Client: The target is a bacterial RelE/ParE family toxin from a type II toxin-antitoxin system.

Its sequence is: MSWRVVLRPEVEGDVAEAAGWYEERHKGLGAMFVEEVITVWDELAENPLLNSRRDQAKNVRWRYPKRFPYRIVYEVFDEERVVVVAAVLHATRADRHWRARV

The starting nanobody is: QVQLVESGGGLVQAGGSLRLACIASGRTFSRLSMAWFRQAPGKEREFVAAINSIDGSTYYGESVKGRFTISRDNAKNTVYLQMNRLKPEDTAVYFCAATVFSSEYIIREEGYYFWGQGTQVTVSS

The predicted pose of the binder on its target:
Amino acid sequence: MSWRVVLRPEVEGDVAEAAGWYEERHKGLGAMFVEEVITVWDELAENPLLNSRRDQAKNVRWRYPKRFPYRIVYEVFDEERVVVVAAVLHATRADRHWRARV
Amino acid sequence: QVQLVESGGGLVQAGGSLRLACIASGRTFSRLSMAWFRQAPGKEREFVAAINSIDGSTYYGESVKGRFTISRDNAKNTVYLQMNRLKPEDTAVYFCAATVFSSEYIIREEGYYFWGQGTQVTVSS
Repeated sequence: MSWRVVLRPEVEGDVAEAAGWYEERHKGLGAMFVEEVITVWDELAENPLLNSRRDQAKNVRWRYPKRFPYRIVYEVFDEERVVVVAAVLHATRADRHWRARV
Repeated sequence: QVQLVESGGGLVQAGGSLRLACIASGRTFSRLSMAWFRQAPGKEREFVAAINSIDGSTYYGESVKGRFTISRDNAKNTVYLQMNRLKPEDTAVYFCAATVFSSEYIIREEGYYFWGQGTQVTVSS
């Protein structure tokens, strides 16, 4: 069963900043990062509900790419079958940075 | 994995036309903004055209505006570049590129992380 995955506007900047950072360190690493983020988004489209909830009122959850310490934060709207990606931020960033978006 | 394969390049006389195609693999094609870039020998890679993933808006480099048209067919996972009134200056390797971005990044090479191998276009005088 499939969900529609939608990105909040801030997410482009999140991905661009992270990918740029990785690409500056090693040629091709930015592309690897973006590929893993897309893989997570595809997995969310298949089943967003495998992770534990963090905020029941908002139904906020998160996942990580396989090789990168970035948190992909998302909201699940079960009745609409929609997943809204709210943030792609380094896992050590304070929670307030994504909480302001949900 | 996003993989891009270009086709449709070749030799054409000045004034002629070619249609390039870029087939994307992967199930996220509709989320991708797509672009064409080109590189002539000894020159930097140049932006040619882009099509936005969200609203389908198109953008063109000044040297090709009015002559080239970018379009996409989501059912076929394909983006096209129709090139009309070709000039010898259009001779280059043409690269298809893709990104998850839909903003200012789509007209800049640095915004693209998925690239095809390129297809040669040669315009003879």

How does it sit?

Consultant: It lies across the target's helices. With each chain numbered sequentially, not by an antibody scheme, CDR3 residues V100, F101, Y113 and F114 cover a nonpolar patch that includes target V15, A16, V34, I38 and W41. Binder S102 and S103 hydrogen-bond to target E12, while R27 and R31 in CDR1 form salt bridges with target E46 and D42, respectively. All structures and outcomes here are computed, not measured.

Client: What comes of S to D at position 102 with F to Y at position 114?

Consultant: Predicted affinity is lower than for the start, our baseline. The variant has no reliable pose, so I can only infer why. Aspartate may repel target E12, which the serine bonds to, and tyrosine adds a hydroxyl near nonpolar target V34 and I38.

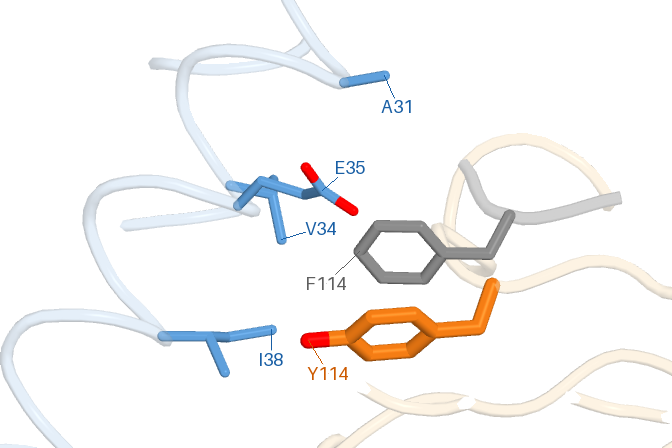
F to Y at position 114 beside target A31, V34, E35 and I38, with the old side chain gray, the new one orange and target residues blue. Dashes in these pictures mark polar contacts in a single prediction; a bond that most other predictions lack is treated as absent in the text.

Client: And V to I at position 100 with F to Y at position 101?

Consultant: They are about level by the score, so the baseline stays. Isoleucine keeps valine's contacts with target V34, I38 and W41 and reaches V15. Tyrosine preserves the ring's packing and hydrogen-bonds to the backbone of target A16. The added contacts bring no evident benefit.

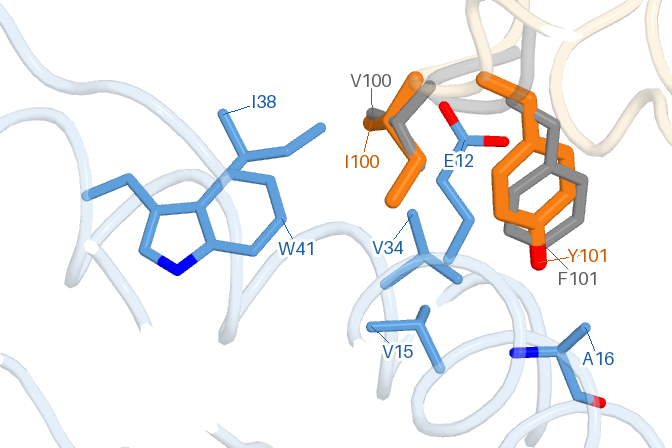
V to I at position 100 and F to Y at position 101, among target V15, A16, V34, I38 and W41.

Client: What about F to M at position 101?

Consultant: That is predicted to destabilize the complex. The phenylalanine lies against target E12, V15 and A16, and flexible methionine may replace its flat surface poorly. No trustworthy pose emerges.

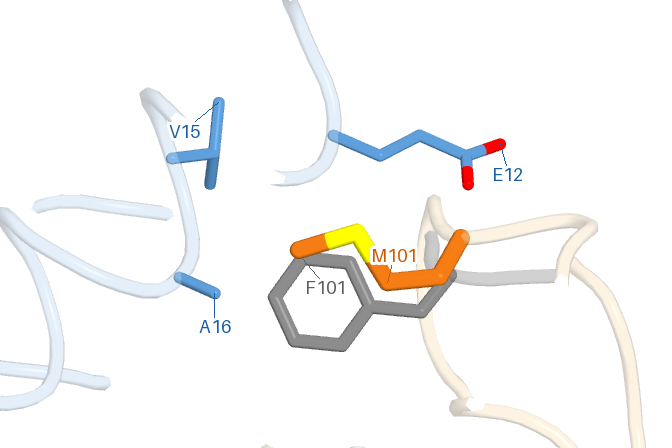
F to M at position 101, near target E12, V15 and A16.

Client: How do V to S at position 100 and F to L at position 114 fare?

Consultant: The pair is inferior by the score, and its placement is uncertain. Both original residues touch target V34 and I38. A polar serine and a smaller leucine probably cover that greasy surface less well, though either could be responsible.

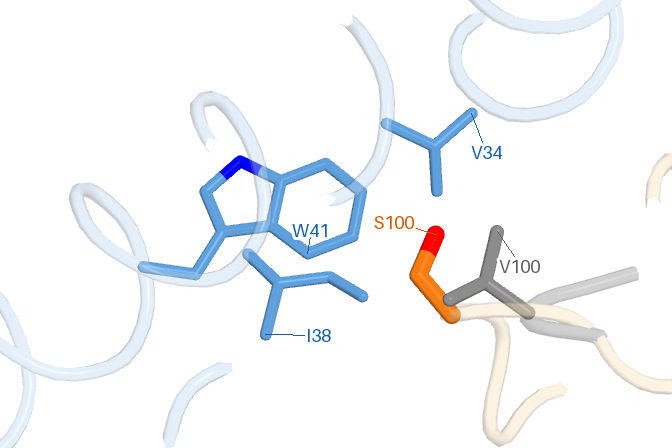
V to S at position 100, with target V34, I38 and W41.

Client: What does F to I at position 101 do?

Consultant: Predicted affinity is lower. Isoleucine is hydrophobic, but its branched shape may not lie along target V15 and A16 as the ring does. There is no dependable structure to check.

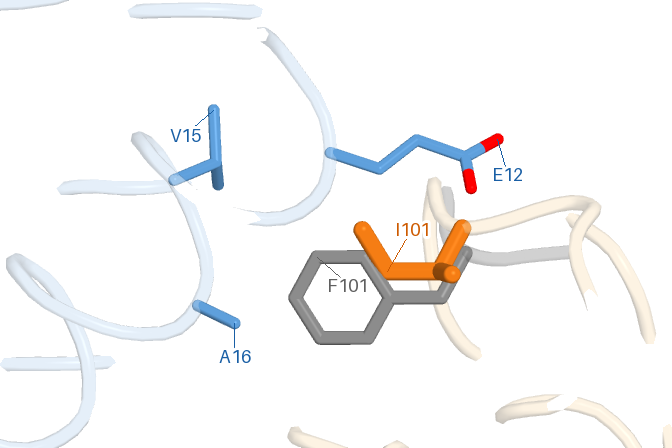
F to I at position 101, against target E12, V15 and A16.

Client: Next is D to G at position 55 with S to N at position 103.

Consultant: This step is predicted to destabilize the complex, and leaves the pose unresolved. D55 in CDR2 has no persistent target contact, whereas S103 bonds to target E12. Asparagine may fit that bond poorly, or glycine may loosen CDR2.

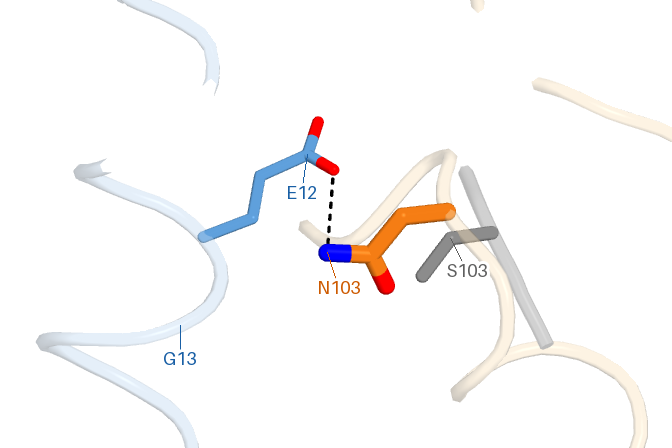
S to N at position 103, beside target E12 and G13.

Client: And F to K at position 101?

Consultant: It is inferior to the baseline by the score. Lysine could in principle pair with target E12, but no convincing pose appears. Losing the ring's packing on target V15 and A16 likely outweighs any attraction.

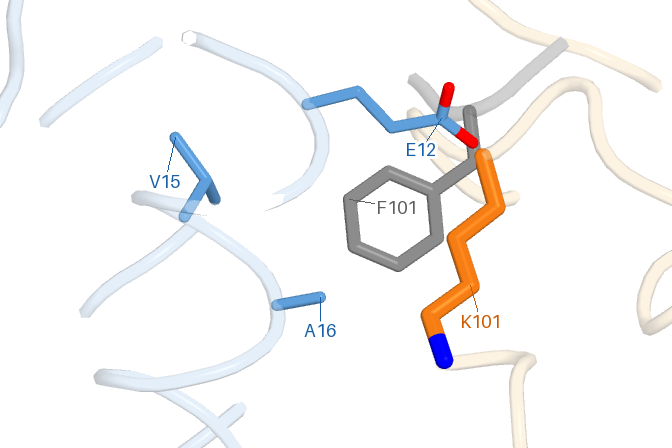
F to K at position 101, facing target E12, V15 and A16.

Client: What about T to S at position 28 with N to S at position 52?

Consultant: Predicted affinity is higher, and this becomes the baseline. In CDR1, T28 rests on target I38, whereas S28 hydrogen-bonds to target D42. Binder R27 also leaves target E46 for a salt bridge with D42 and a hydrogen bond to T39. Position 52 in CDR2 has no lasting contact either way. The CDR1 rearrangement is a plausible cause, but neither mutation is tested alone.

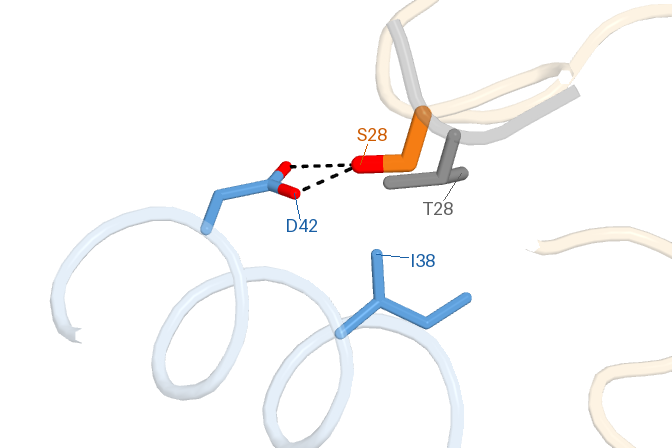
T to S at position 28, with target I38 and D42.

Client: From there, what of F to P at position 101 and S to M at position 102?

Consultant: They are predicted to destabilize the complex greatly, and no clear pose remains. The ring on target V15 and A16 and the hydroxyl bonding to target E12 both go, and proline may distort CDR3.

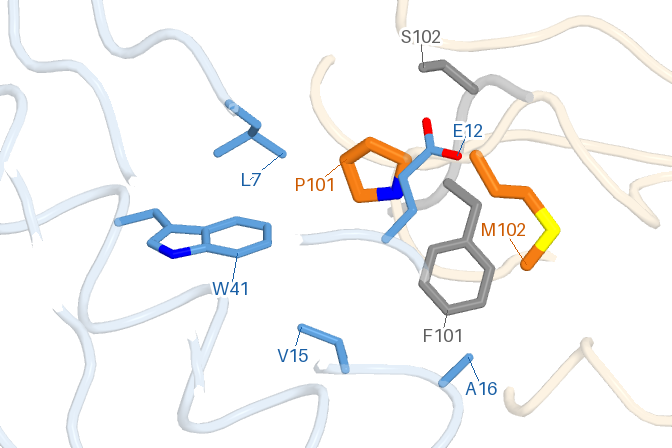
F to P at position 101 and S to M at position 102, near target L7, E12, V15, A16 and W41.

Client: And S to K at position 103 with F to L at position 114?

Consultant: Predicted affinity is far lower, with no reliable placement. In this baseline S103 holds target E12 through both backbone and side chain, an arrangement that long lysine may upset despite its favorable charge. Leucine again removes the ring from target V34, E35 and I38.

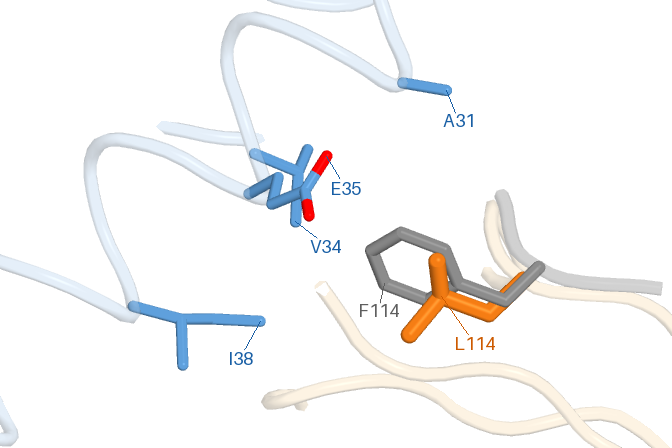
F to L at position 114, beside target A31, V34, E35 and I38.

Client: How does F to M at position 114 do?

Consultant: By the score, it is inferior. Methionine's contacts are uncertain, but this lone mutation suggests that the helix surface at target V34, E35 and I38 prefers a broad ring to a flexible chain.

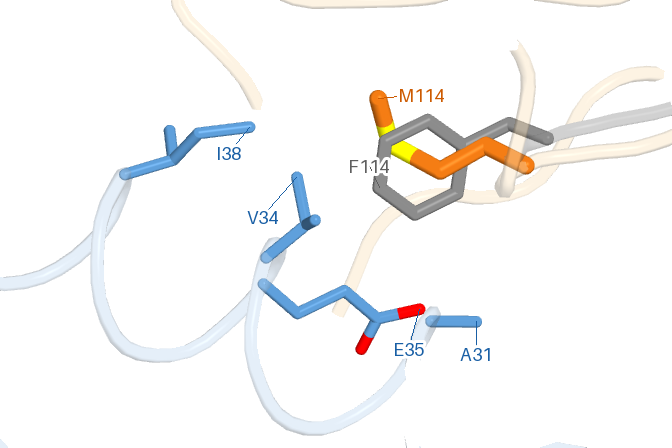
F to M at position 114, against target A31, V34, E35 and I38.

Client: What about S to E at position 28 with S to N at position 102?

Consultant: That pair is far inferior by the score and cannot be placed with confidence. The serines bond to target D42 and E12, respectively. Glutamate may repel the former, and asparagine may be too bulky beside the latter.

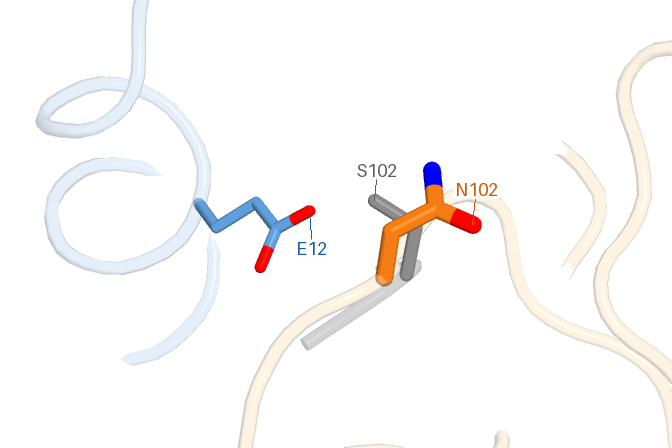
S to N at position 102, next to target E12.

Client: And R to T at position 31?

Consultant: Predicted affinity is lower. Arginine's salt bridge to target D42 is lost, and short, neutral threonine probably offers little in exchange, although the pose is too uncertain to tell.

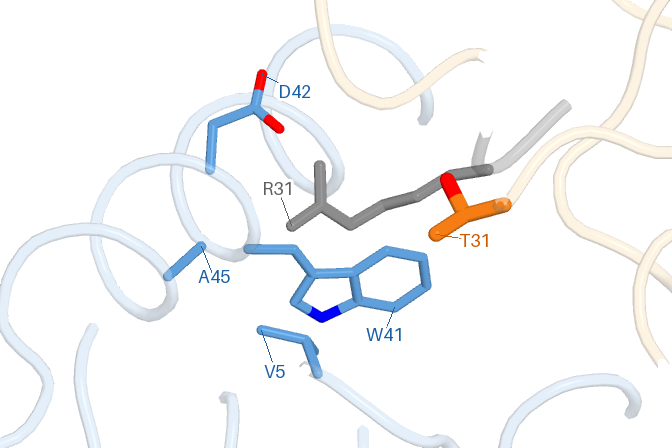
R to T at position 31, near target V5, W41, D42 and A45.

Client: What happens with S to P at position 102?

Consultant: It is predicted to destabilize the complex severely, with no credible pose of its own. Serine bonds to target E12 through backbone and side chain. Proline has neither an amide hydrogen nor a hydroxyl to donate, which likely explains the loss.

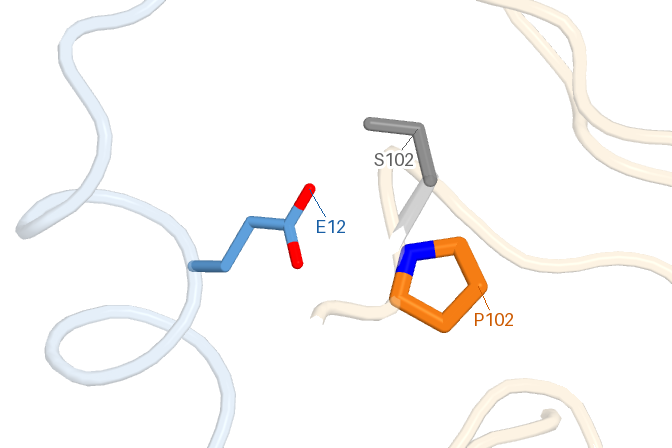
S to P at position 102 beside target E12, with the variant laid onto the earlier design's pose.

Client: And R to W at position 31?

Consultant: This is superior by the score and becomes the baseline. Tryptophan trades the salt bridge with target D42 for a hydrogen bond, and packs against target W41 and the strand residues V5 and L7. Burying that nonpolar surface seems to outweigh losses elsewhere: binder R27's bridge to target D42 and binder S102's side-chain bond to target E12.

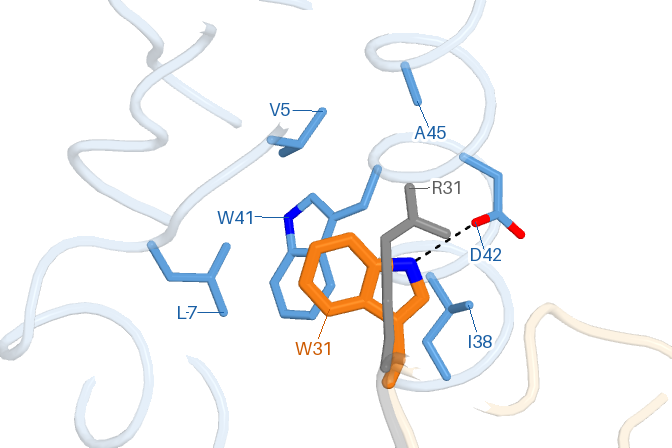
R to W at position 31, among target V5, L7, W41 and D42.

Client: What of S to R at position 30 with Y to R at position 105?

Consultant: Predicted affinity is much higher, and both carry forward. Neither old residue steadily touches the target in the preceding baseline. Now R30 in CDR1 hydrogen-bonds to the backbone of target V5, while R105 in CDR3 forms a salt bridge with target E12 and lies against A16. Binder S102 also regains its side-chain bond to target E12. Arginine's reach and charge appear to suit these sites, but the credit cannot be divided.

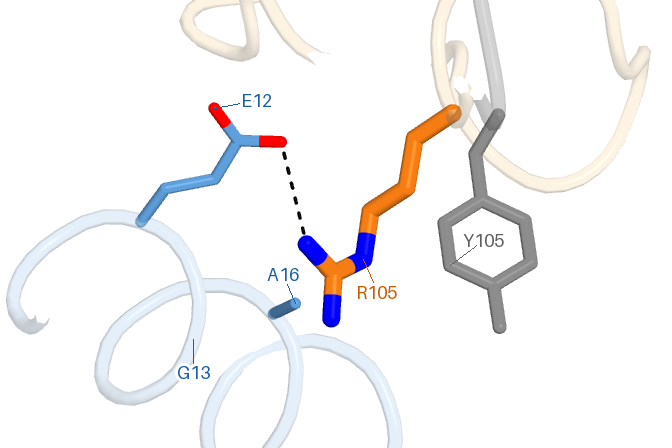
Y to R at position 105, with target E12, G13 and A16.

Client: Then S to W at position 53 with S to T at position 102?

Consultant: Predicted affinity is essentially unchanged, so the baseline holds. In CDR2, tryptophan reaches target L7, where serine has no regular contact. Threonine keeps the bonds to target E12, presumably because it too has a hydroxyl. Binder V100, however, loses contact with target W41.

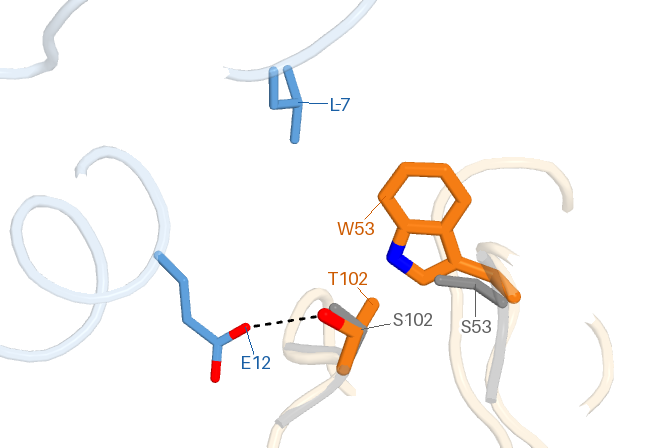
S to T at position 102 and S to W at position 53, near target E12 and L7.

Client: And S to W at position 53 alone?

Consultant: It is about even by the score and is not kept. Tryptophan again adds packing against target L7, and the contacts do not explain why that gains nothing.

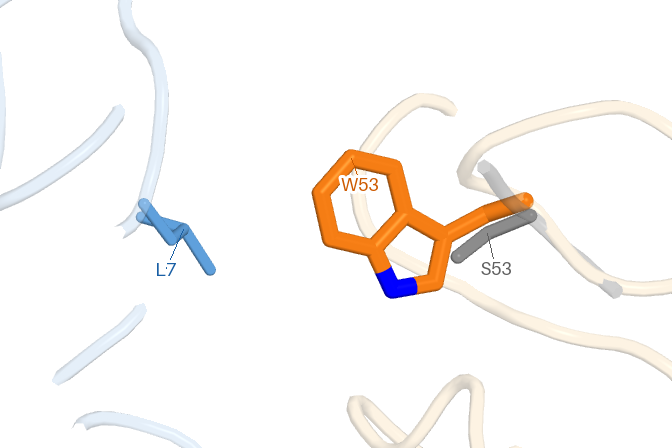
S to W at position 53, beside target L7.

Client: What about S to T at position 102 with E to S at position 110?

Consultant: This step is predicted neither to stabilize nor to destabilize the complex appreciably, and the baseline stands. Threonine reproduces serine's bonds to target E12, and position 110 in CDR3 makes no sustained contact before or after.

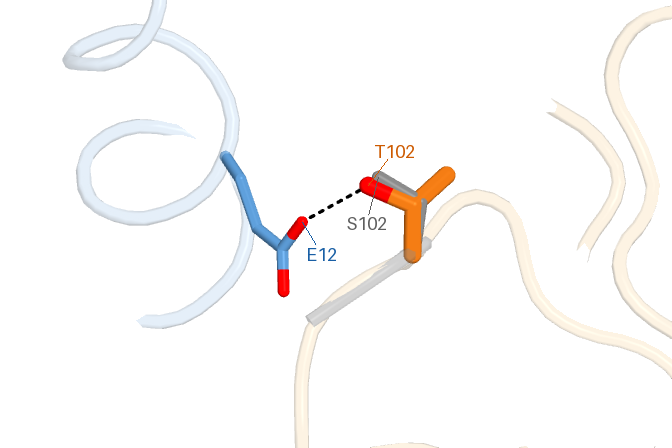
S to T at position 102, next to target E12.

Client: Which design is best overall?

Consultant: The current baseline, with far higher predicted affinity than the start. It carries T to S at position 28, S to R at position 30, R to W at position 31, N to S at position 52 and Y to R at position 105.

Its sequence is: QVQLVESGGGLVQAGGSLRLACIASGRSFRWLSMAWFRQAPGKEREFVAAISSIDGSTYYGESVKGRFTISRDNAKNTVYLQMNRLKPEDTAVYFCAATVFSSERIIREEGYYFWGQGTQVTVSS

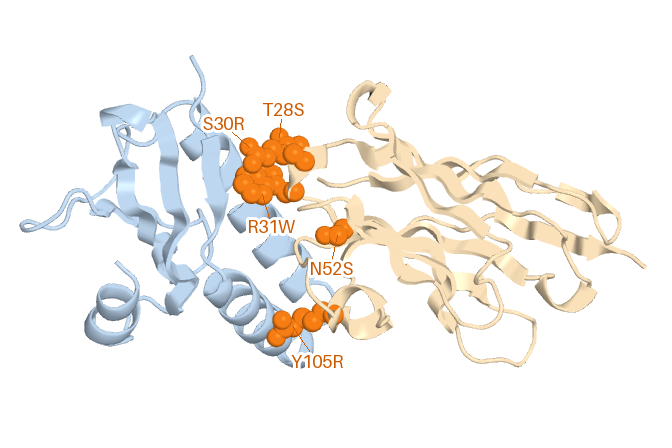
The whole final complex, with the target pale blue, the binder pale orange and side chains that differ from the start as orange spheres.

Client: So what does this target want from a binder?

Consultant: The predictions favor a hydrophobic CDR3 core over the target's helices: valine or isoleucine at 100, aromatic rings at 101 and 114, and Y113, which is never varied. Around target E12 they favor small hydrogen-bond donors, serine or threonine at 102 and serine at 103. In CDR1 they favor tryptophan at 31, spanning target V5, L7 and W41 while bonding to D42. Serine at 28 and arginines at 30 and 105 add polar contacts, though their support comes from paired mutations.

They disfavor nonaromatic replacements at 101 or 114, threonine at 31 and proline at 102. On the less direct evidence of paired steps, they also argue against a polar residue at 100, longer side chains at 103, and acidic residues facing target E12 or D42.